The target, a DUF1425 domain-containing protein from Rhodospirillales: MIAIGLGLGLTACAPVPPPPAPPPTDPRVFILPDVPITADAPAVSTQAGLLRVTVRLVNRTPMDIPVVATTDWADAQGRPIRSTVSAPRRLTVPRFGDAVVDSVAPRATAAAFRVRVEFDPAAP

The starting binder, a nanobody (VHH): QVQLQESGGGLVQAGGSLRLSCAASGNISSNMPMGWYRQAPGKEREFVAGIYRSRTFYADSVKGRFTISRDNAKNTVYLQMNSLKPEDTAVYYCAALDLSTARYYWGQGTQVTVSS

In silico complex, binder last:
């Protein structure tokens, strides 16, 4: 075996400060515990008078991660907007990469949202 | 801190089998995907197999021949390598990813040599 690291400084490590704490998880994005990805804080904007939510999902694993993302909307009083027929978004977060979930509210009365991300049950 | 120690490498004839083990110690949690990478001479390190909770993942080149498994009580991940080919010759590295810190941990590697 060729031990490329011997004598080349692979073992010459000064004490390393602890890595910074990760940013707090945004409660408006819920990634189920068995999904090995993270999310950036949602970006919220307006499109034609409707809320638009963009969530960047980050995959630091070497595995493509197929997910289903569901966005639930609520009005200013917290009442669910249940008459919406929003299809869940099916996407794959590529290995060592990211993917974007982009959702537009079904009604102008939407004032709040929650994005839920789970493994795609139809994937292997 | 997490420490990973590989074992089970060696020399084997083509068509043979080996089982690699990766013992993890330190602050191990169920929130850590674990897996195997390999690096052949002159090539980049490549993903071989991964396990996270109940899910397993394989590179196309090893599907059907390699099986990854995990013994949570022993904090050990195994790679069963069957039907070995000379192109499987490489240093095999165990890796763990802490999802909460985005930090990767690596073992020192174990040599697998498949002779024809």
């Amino acid at each position: 075996m060729i031990a490329i690291g011997l004598g080349l400084g692979l073992t010459a490590c000064a004490p390393v400060p602890p890595p910074p704490a990760p940013p707090p998880t945004d409660p408006r994005v819920f990634i189920l515990p068995d999904v090995p990805i993270t999310a950036d804080a949602p970006a919220v904007s307006t499109q034609a008078g409707l809320l638009r939510v963009t969530v960047r999902l980050v995959n630091r694993t070497p595995m493509d991660i197929p997910v289903v993302a569901t966005t639930d909307w609520a009005d200013a009083q917290g009442r669910p907007i249940r008459s919406t027929v929003s299809a869940p978004r099916r996407l794959t977060v590529p290995r060592f990469g990211d993917a974007v979930v982009d959702s537009v509210a079904p009604r102008a009365t939407a004032a709040a949202f929650r994005v839920r991300v789970e493994f795609d049950p139809a994937a292997p | 801190q997490v420490q990973l120690q590989e074992s089970g490498g060696g020399l084997v004839q083509a068509g043979g089998s080996l089982r690699l083990s990766c013992a993890a110690s330190g602050n191990i949690s169920s929130n850590m995907p674990m897996g195997w990478y390999r690096q052949a001479p002159g090539k980049e390190r490549e993903f071989v197999a991964g396990i996270y909770r109940s899910r397993t993942f394989y590179a196309d080149s090893v599907k059907g021949r390699f099986t990854i498994s995990r013994d949570n009580a022993k904090n050990t991940v195994y790679l069963q390598m069957n039907s070995l080919k000379p192109e499987d010759t490489a240093v095999y590295y165990c890796a763990a990813l802490d999802l909460s810190t985005a930090r990767y941990y690596w073992g020192q590697g174990t040599q697998v040599t498949v002779s024809s």

The site is mostly loop. One target loop runs from P33 through D34, V35, P36 and I37 to T38, and another holds R60, T61, P62 and M63. A proline-rich stretch adds P19, P20 and P22, and the strands contribute I65, F96 and F119. Residues are numbered sequentially along each chain, without an antibody numbering scheme.

At the start, the binder's CDR2 meets the first loop through Y52, R53 and R55, while its F57 lies against target M63, I65 and F119. Framework residues Y37 and F47 cover target P62. In CDR3, L99 touches target P36, and L97, A102 and Y104 gather around target R60. All structures and all effects of sequence changes described here come from computational prediction, with nothing measured at the bench.

The first mutant carries Y52->F in the binder's CDR2, and it outperforms the starting design in silico by a wide margin. Y52 rests against target D34, V35 and P36 and hydrogen-bonds to the backbone of target P33. F52 keeps the ring contacts and gives up the hydrogen bond. The pose shifts, and binder Y104 loses touch with target F96. Lost contacts do not explain a gain, though the ring may settle more comfortably here without its hydroxyl. F52 is carried forward.

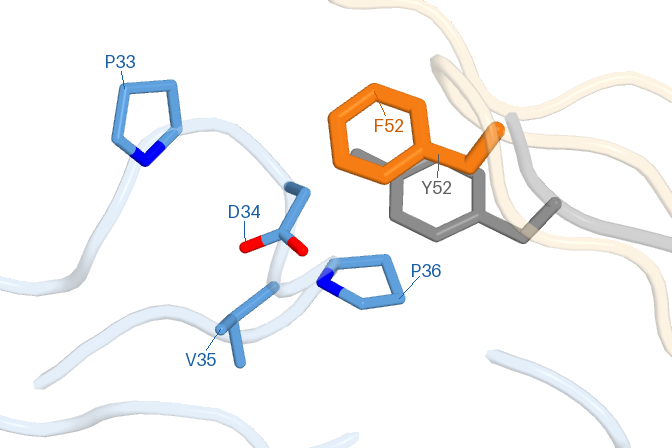
Y52->F beside target P33, D34, V35 and P36, with the old side chain in gray, the new one in orange and target residues in blue. Throughout, dashed lines are the polar contacts of just the one model drawn; only those that persist from model to model count as bonds in the text.

With A102->F in CDR3, the next mutant badly underperforms the best design so far. A102 sets its methyl group against target R60, but with phenylalanine the prediction cannot place the binder reliably, so there are no new contacts to read. A large ring may not fit the space beside R60. Alanine stays.

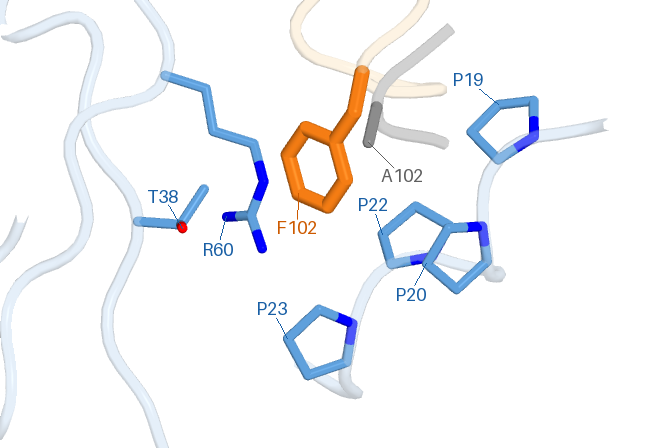
A102->F near target P19, P20, P22, T38 and R60.

Pairing F57->L in CDR2 with L97->H in CDR3 gives a mutant that also underperforms heavily in silico. Beforehand, F57 covers target M63, I65 and F119, and L97 leans on target R60. Afterward, no trustworthy pose emerges. One edit shrinks a hydrophobic side chain and the other introduces a polar ring, and this mutant alone cannot separate their effects. Neither is kept.

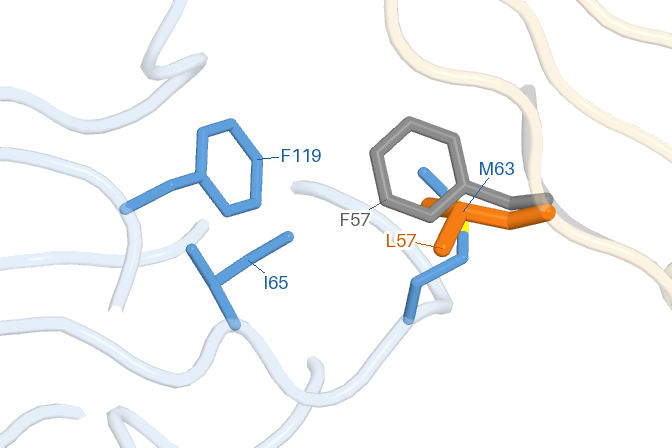
F57->L laid onto the earlier design's pose, with target M63, I65 and F119.

Y104->T, in CDR3, underperforms the best design so far by a large margin. The tyrosine hydrogen-bonds to the backbone of target R60, whereas the threonine mutant has no dependable placement. Threonine also has a hydroxyl, but is probably too short to reach the same partner, and its branched side chain could alter the CDR3 loop. The result does not show that the hydrogen bond itself is essential.

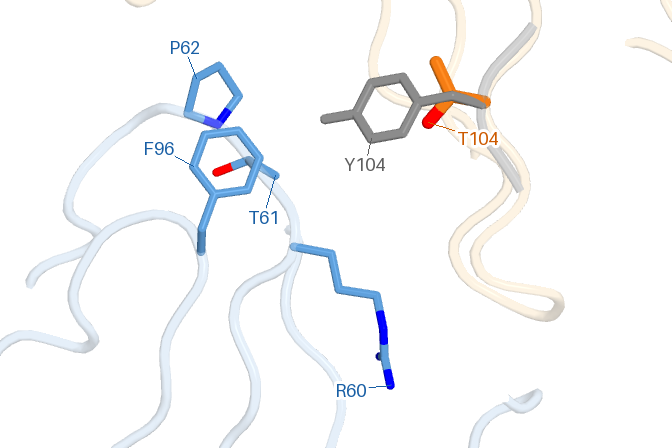
Y104->T superimposed on the earlier design's pose, beside target R60, T61, P62 and F96.

The next edit is A102->L, and the mutant underperforms in silico, though less severely than the phenylalanine version. L102 still touches target R60, as alanine does. However, the binder shifts, and its R55 loses its packing against target D34. The extra bulk seems to be accommodated at the cost of fit elsewhere in the interface.

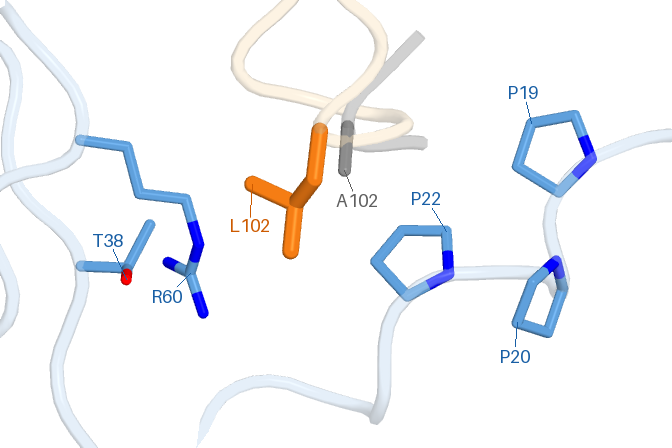
A102->L among target P19, P20, P22, T38 and R60.

At the same position, A102->P underperforms the best design so far as well. Proline keeps the contact with target R60 and adds target P20 and A21, so the contacts alone do not account for the loss. Proline also restricts the backbone and removes its amide hydrogen, which may not suit this part of CDR3. A102 is retained.

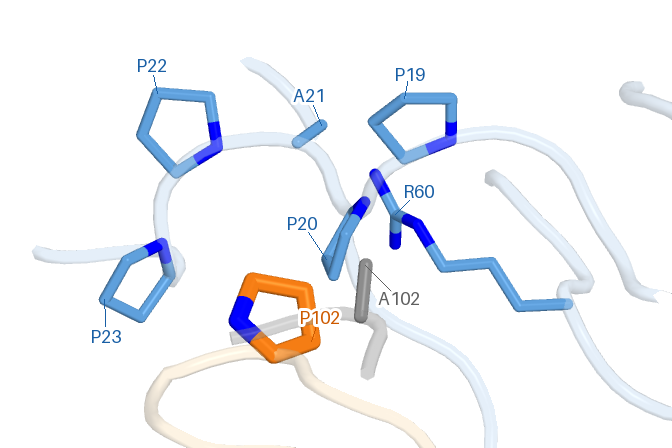
A102->P with target R60 and the stretch from P19 to P23.

A mutant with F57->S in CDR2 underperforms sharply in silico. Phenylalanine spans the nonpolar patch formed by target M63, I65 and F119, and with serine the model finds no convincing arrangement of the two proteins. A small polar side chain would presumably leave that patch uncovered.

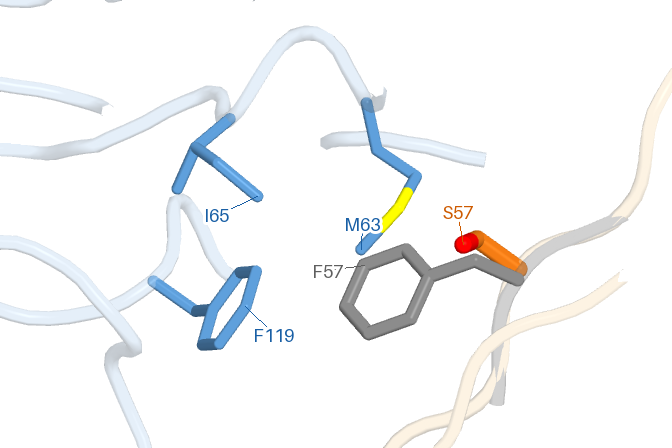
F57->S laid onto the earlier design's pose, facing target M63, I65 and F119.

In CDR3, L97->Y greatly underperforms the best design so far. Leucine lies against target R60, and the tyrosine mutant's position is too uncertain to interpret. Arginine has a nonpolar stem beneath its charged tip, which can suit an aliphatic neighbor. A longer, rigid ring may crowd it.

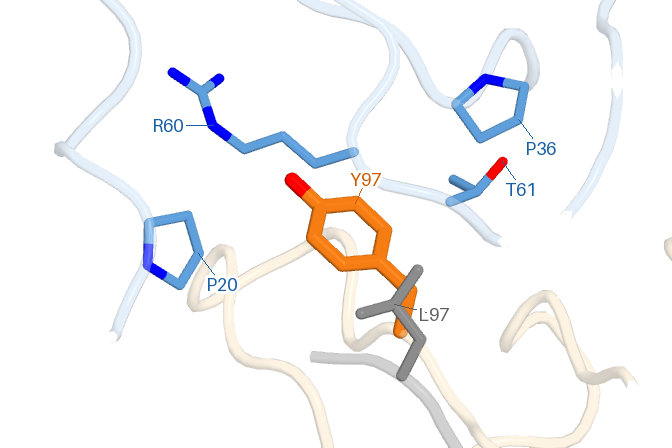
L97->Y with target P20, P36, R60 and T61.

Two CDR2 edits come together, F52->W and R55->Y, and the mutant underperforms by a long way in silico. In the best design so far, F52 sits on target D34, V35 and P36, while R55 forms a salt bridge with target D34 and touches F119. The mutant yields no reliable complex. Tryptophan could be too large, and tyrosine cannot supply the positive charge for the salt bridge, but either edit or both could be responsible.

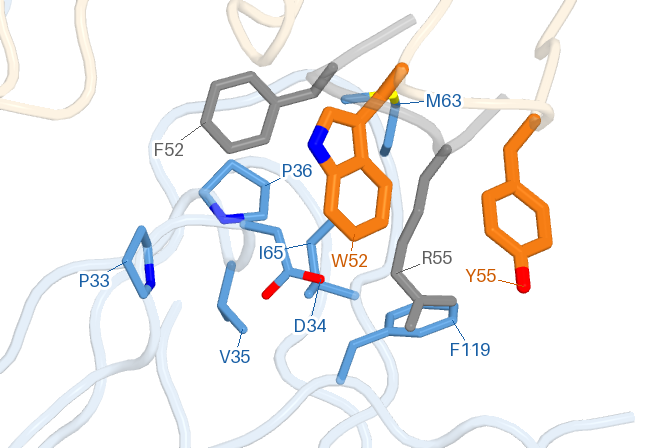
F52->W and R55->Y with target P33 through P36, M63, I65 and F119.

Made on its own, F57->L strongly underperforms the best design so far. The ring's contacts with target M63, I65 and F119 give way to an unresolved pose. This edit is therefore enough to produce a loss like that of the earlier double mutant, leaving the effect of L97->H unknown. Since leucine and serine both fare poorly, the patch appears to need the breadth of an aromatic ring as well as hydrophobicity.

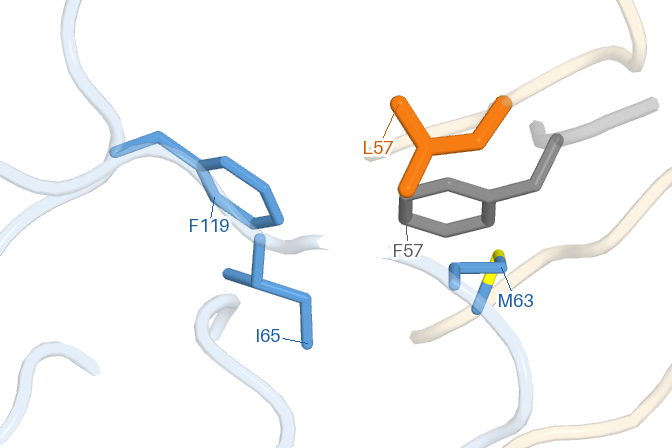
F57->L against target M63, I65 and F119.

The same substitution at another CDR2 position, F52->L, also underperforms markedly in silico. F52 lies along target D34, V35 and P36, but the leucine mutant cannot be placed with confidence. Flat aromatic faces often sit well against proline rings and peptide backbone, and a branched leucine probably cannot reproduce that fit.

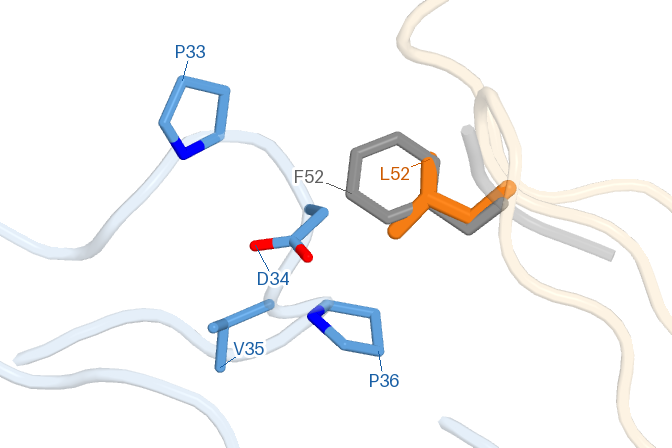
F52->L alongside target P33, D34, V35 and P36.

Combining F52->D with Y104->F produces a mutant that underperforms the best design so far by a wide margin. Before the edits, F52 covers target D34 through P36 and Y104 bonds to the backbone of target R60. After them, no credible pose is found. Aspartate would put a negative charge near target D34 while removing the ring, and F104 lacks the hydrogen-bonding hydroxyl. The loss cannot be assigned to one edit, and both are dropped.

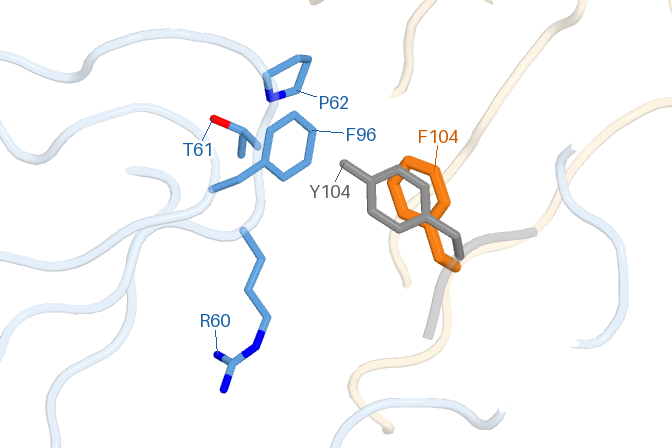
Y104->F superimposed on the earlier design's pose, near target R60, T61, P62 and F96.

The next mutant joins P33->Y in the binder's CDR1 with R53->Y in CDR2, and it outperforms the best design so far in silico. The binder's P33 only grazes target P36, whereas Y33 reaches target T61, P62 and M63. Y53 loses arginine's hydrogen bond to the backbone of the target's own P33, but stays against that residue and D34. Elsewhere, binder L99 picks up target I37, and A102 picks up target P22. Better coverage around target P62 is a plausible source of the gain, although neither edit is tested alone. Both are carried forward.

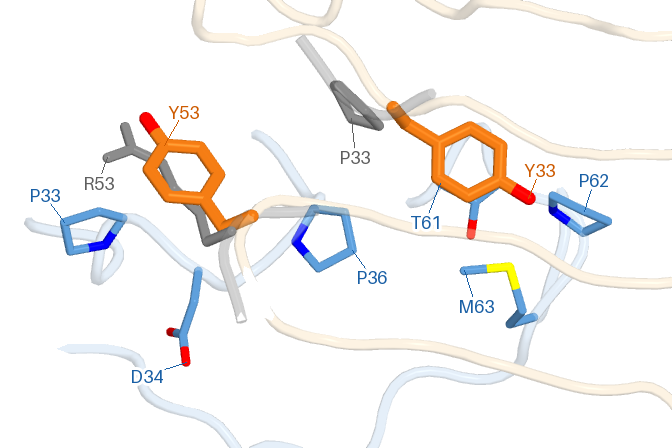
The binder edits P33->Y and R53->Y with target P33, D34, P36, T61, P62 and M63.

With Y33->W in CDR1, the mutant outperforms the best design so far again. Tryptophan preserves tyrosine's contacts with target T61, P62 and M63 and extends to target P36. Its larger ring system thus bridges the two main loops of the site, which likely explains the improvement. W33 is kept.

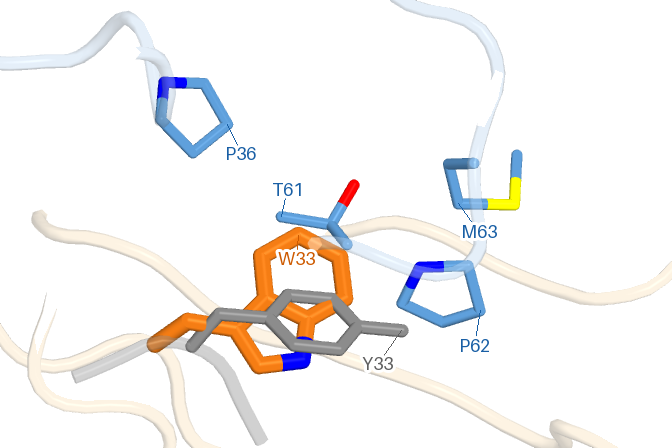
Y33->W with target P36, T61, P62 and M63.

F52->Y together with Y104->Q roughly matches the best design so far in silico. Y52 touches target D34, V35 and P36 as phenylalanine does. Q104 makes no consistent target contact, so the bond to the backbone of target R60 is lost, but the backbone of binder L99 gains a hydrogen bond to R60. Meanwhile, L99 leaves target I37 and T38, and binder W33 leaves target M63. The earlier results for Y52->F and Y104->T would suggest a loss here. The new hydrogen bond may compensate, or W33 and Y53 may make the interface more tolerant. Neither edit is adopted.

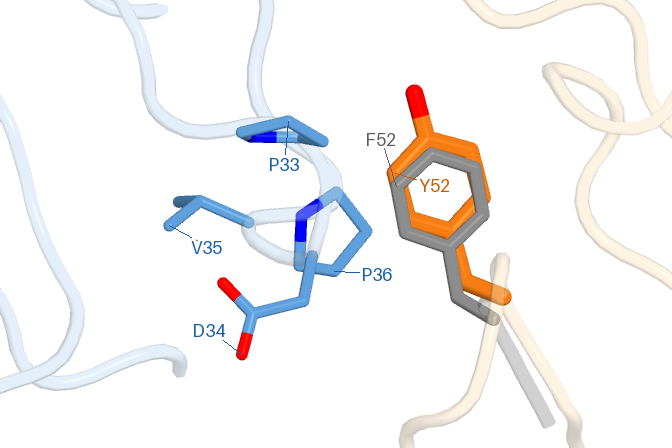
F52->Y next to target P33, D34, V35 and P36.

R103->Y, in CDR3, performs about level with the best design so far. R103 has no lasting contact with the target, while Y103 hydrogen-bonds to the backbone of target P17 and rests on P19 and P20. Binder T101 also gains target P20 and P22, but L99 loses target I37 and T38. CDR3 appears to trade contact with one loop for contact with the proline-rich stretch, with no net benefit. R103 stays.

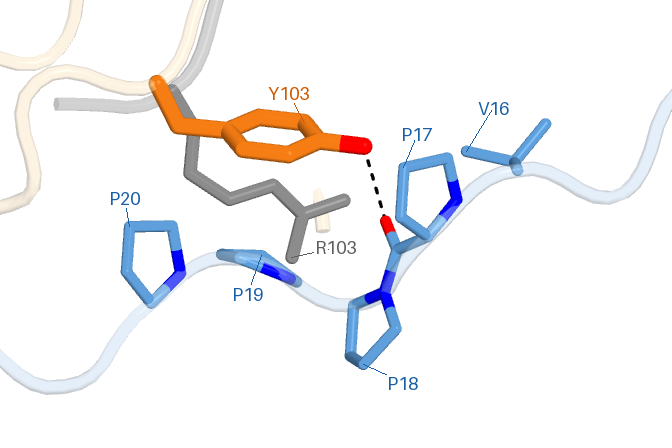
R103->Y along target V16, P17, P18, P19 and P20.

The best design overall carries P33->W, Y52->F and R53->Y. It far outperforms the starting design in silico, and its interface is predicted with moderate confidence.

Its sequence: QVQLQESGGGLVQAGGSLRLSCAASGNISSNMWMGWYRQAPGKEREFVAGIFYSRTFYADSVKGRFTISRDNAKNTVYLQMNSLKPEDTAVYYCAALDLSTARYYWGQGTQVTVSS

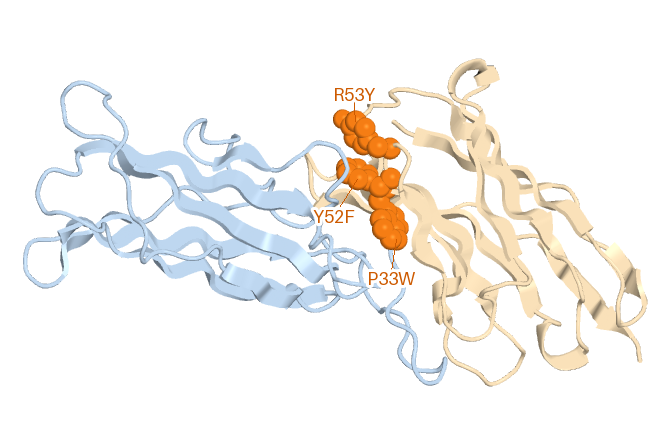
The whole final complex, with the target in pale blue, the binder in pale orange and the side chains that differ from the start as orange spheres.

The predictions favor a binder that lays aromatic rings across this target's prolines and nonpolar patches. Tryptophan does best of the residues tried at binder position 33, linking target P36 to T61, P62 and M63. Position 57 calls for phenylalanine over target M63, I65 and F119. Position 52 favors phenylalanine along target D34 through P36, although tyrosine is tolerated in a later design alongside Q104. Y53 fits against target P33 and D34, with its own contribution untested. Around these rings, the modelled interface retains the salt bridge from binder R55 to target D34, framework Y37 and F47 on target P62, and L99 along target P36 through T38.

Near target R60, the favored binder residues are leucine at 97, a small alanine at 102 and tyrosine at 104. The predictions argue against leucine at 52, leucine or serine at 57, tyrosine at 97, bulk or proline at 102, and threonine at 104. Extra contacts with the target's proline-rich stretch are not enough in themselves to improve predicted binding, and the gains come with well-fitted rings on the loops around target P36 and P62.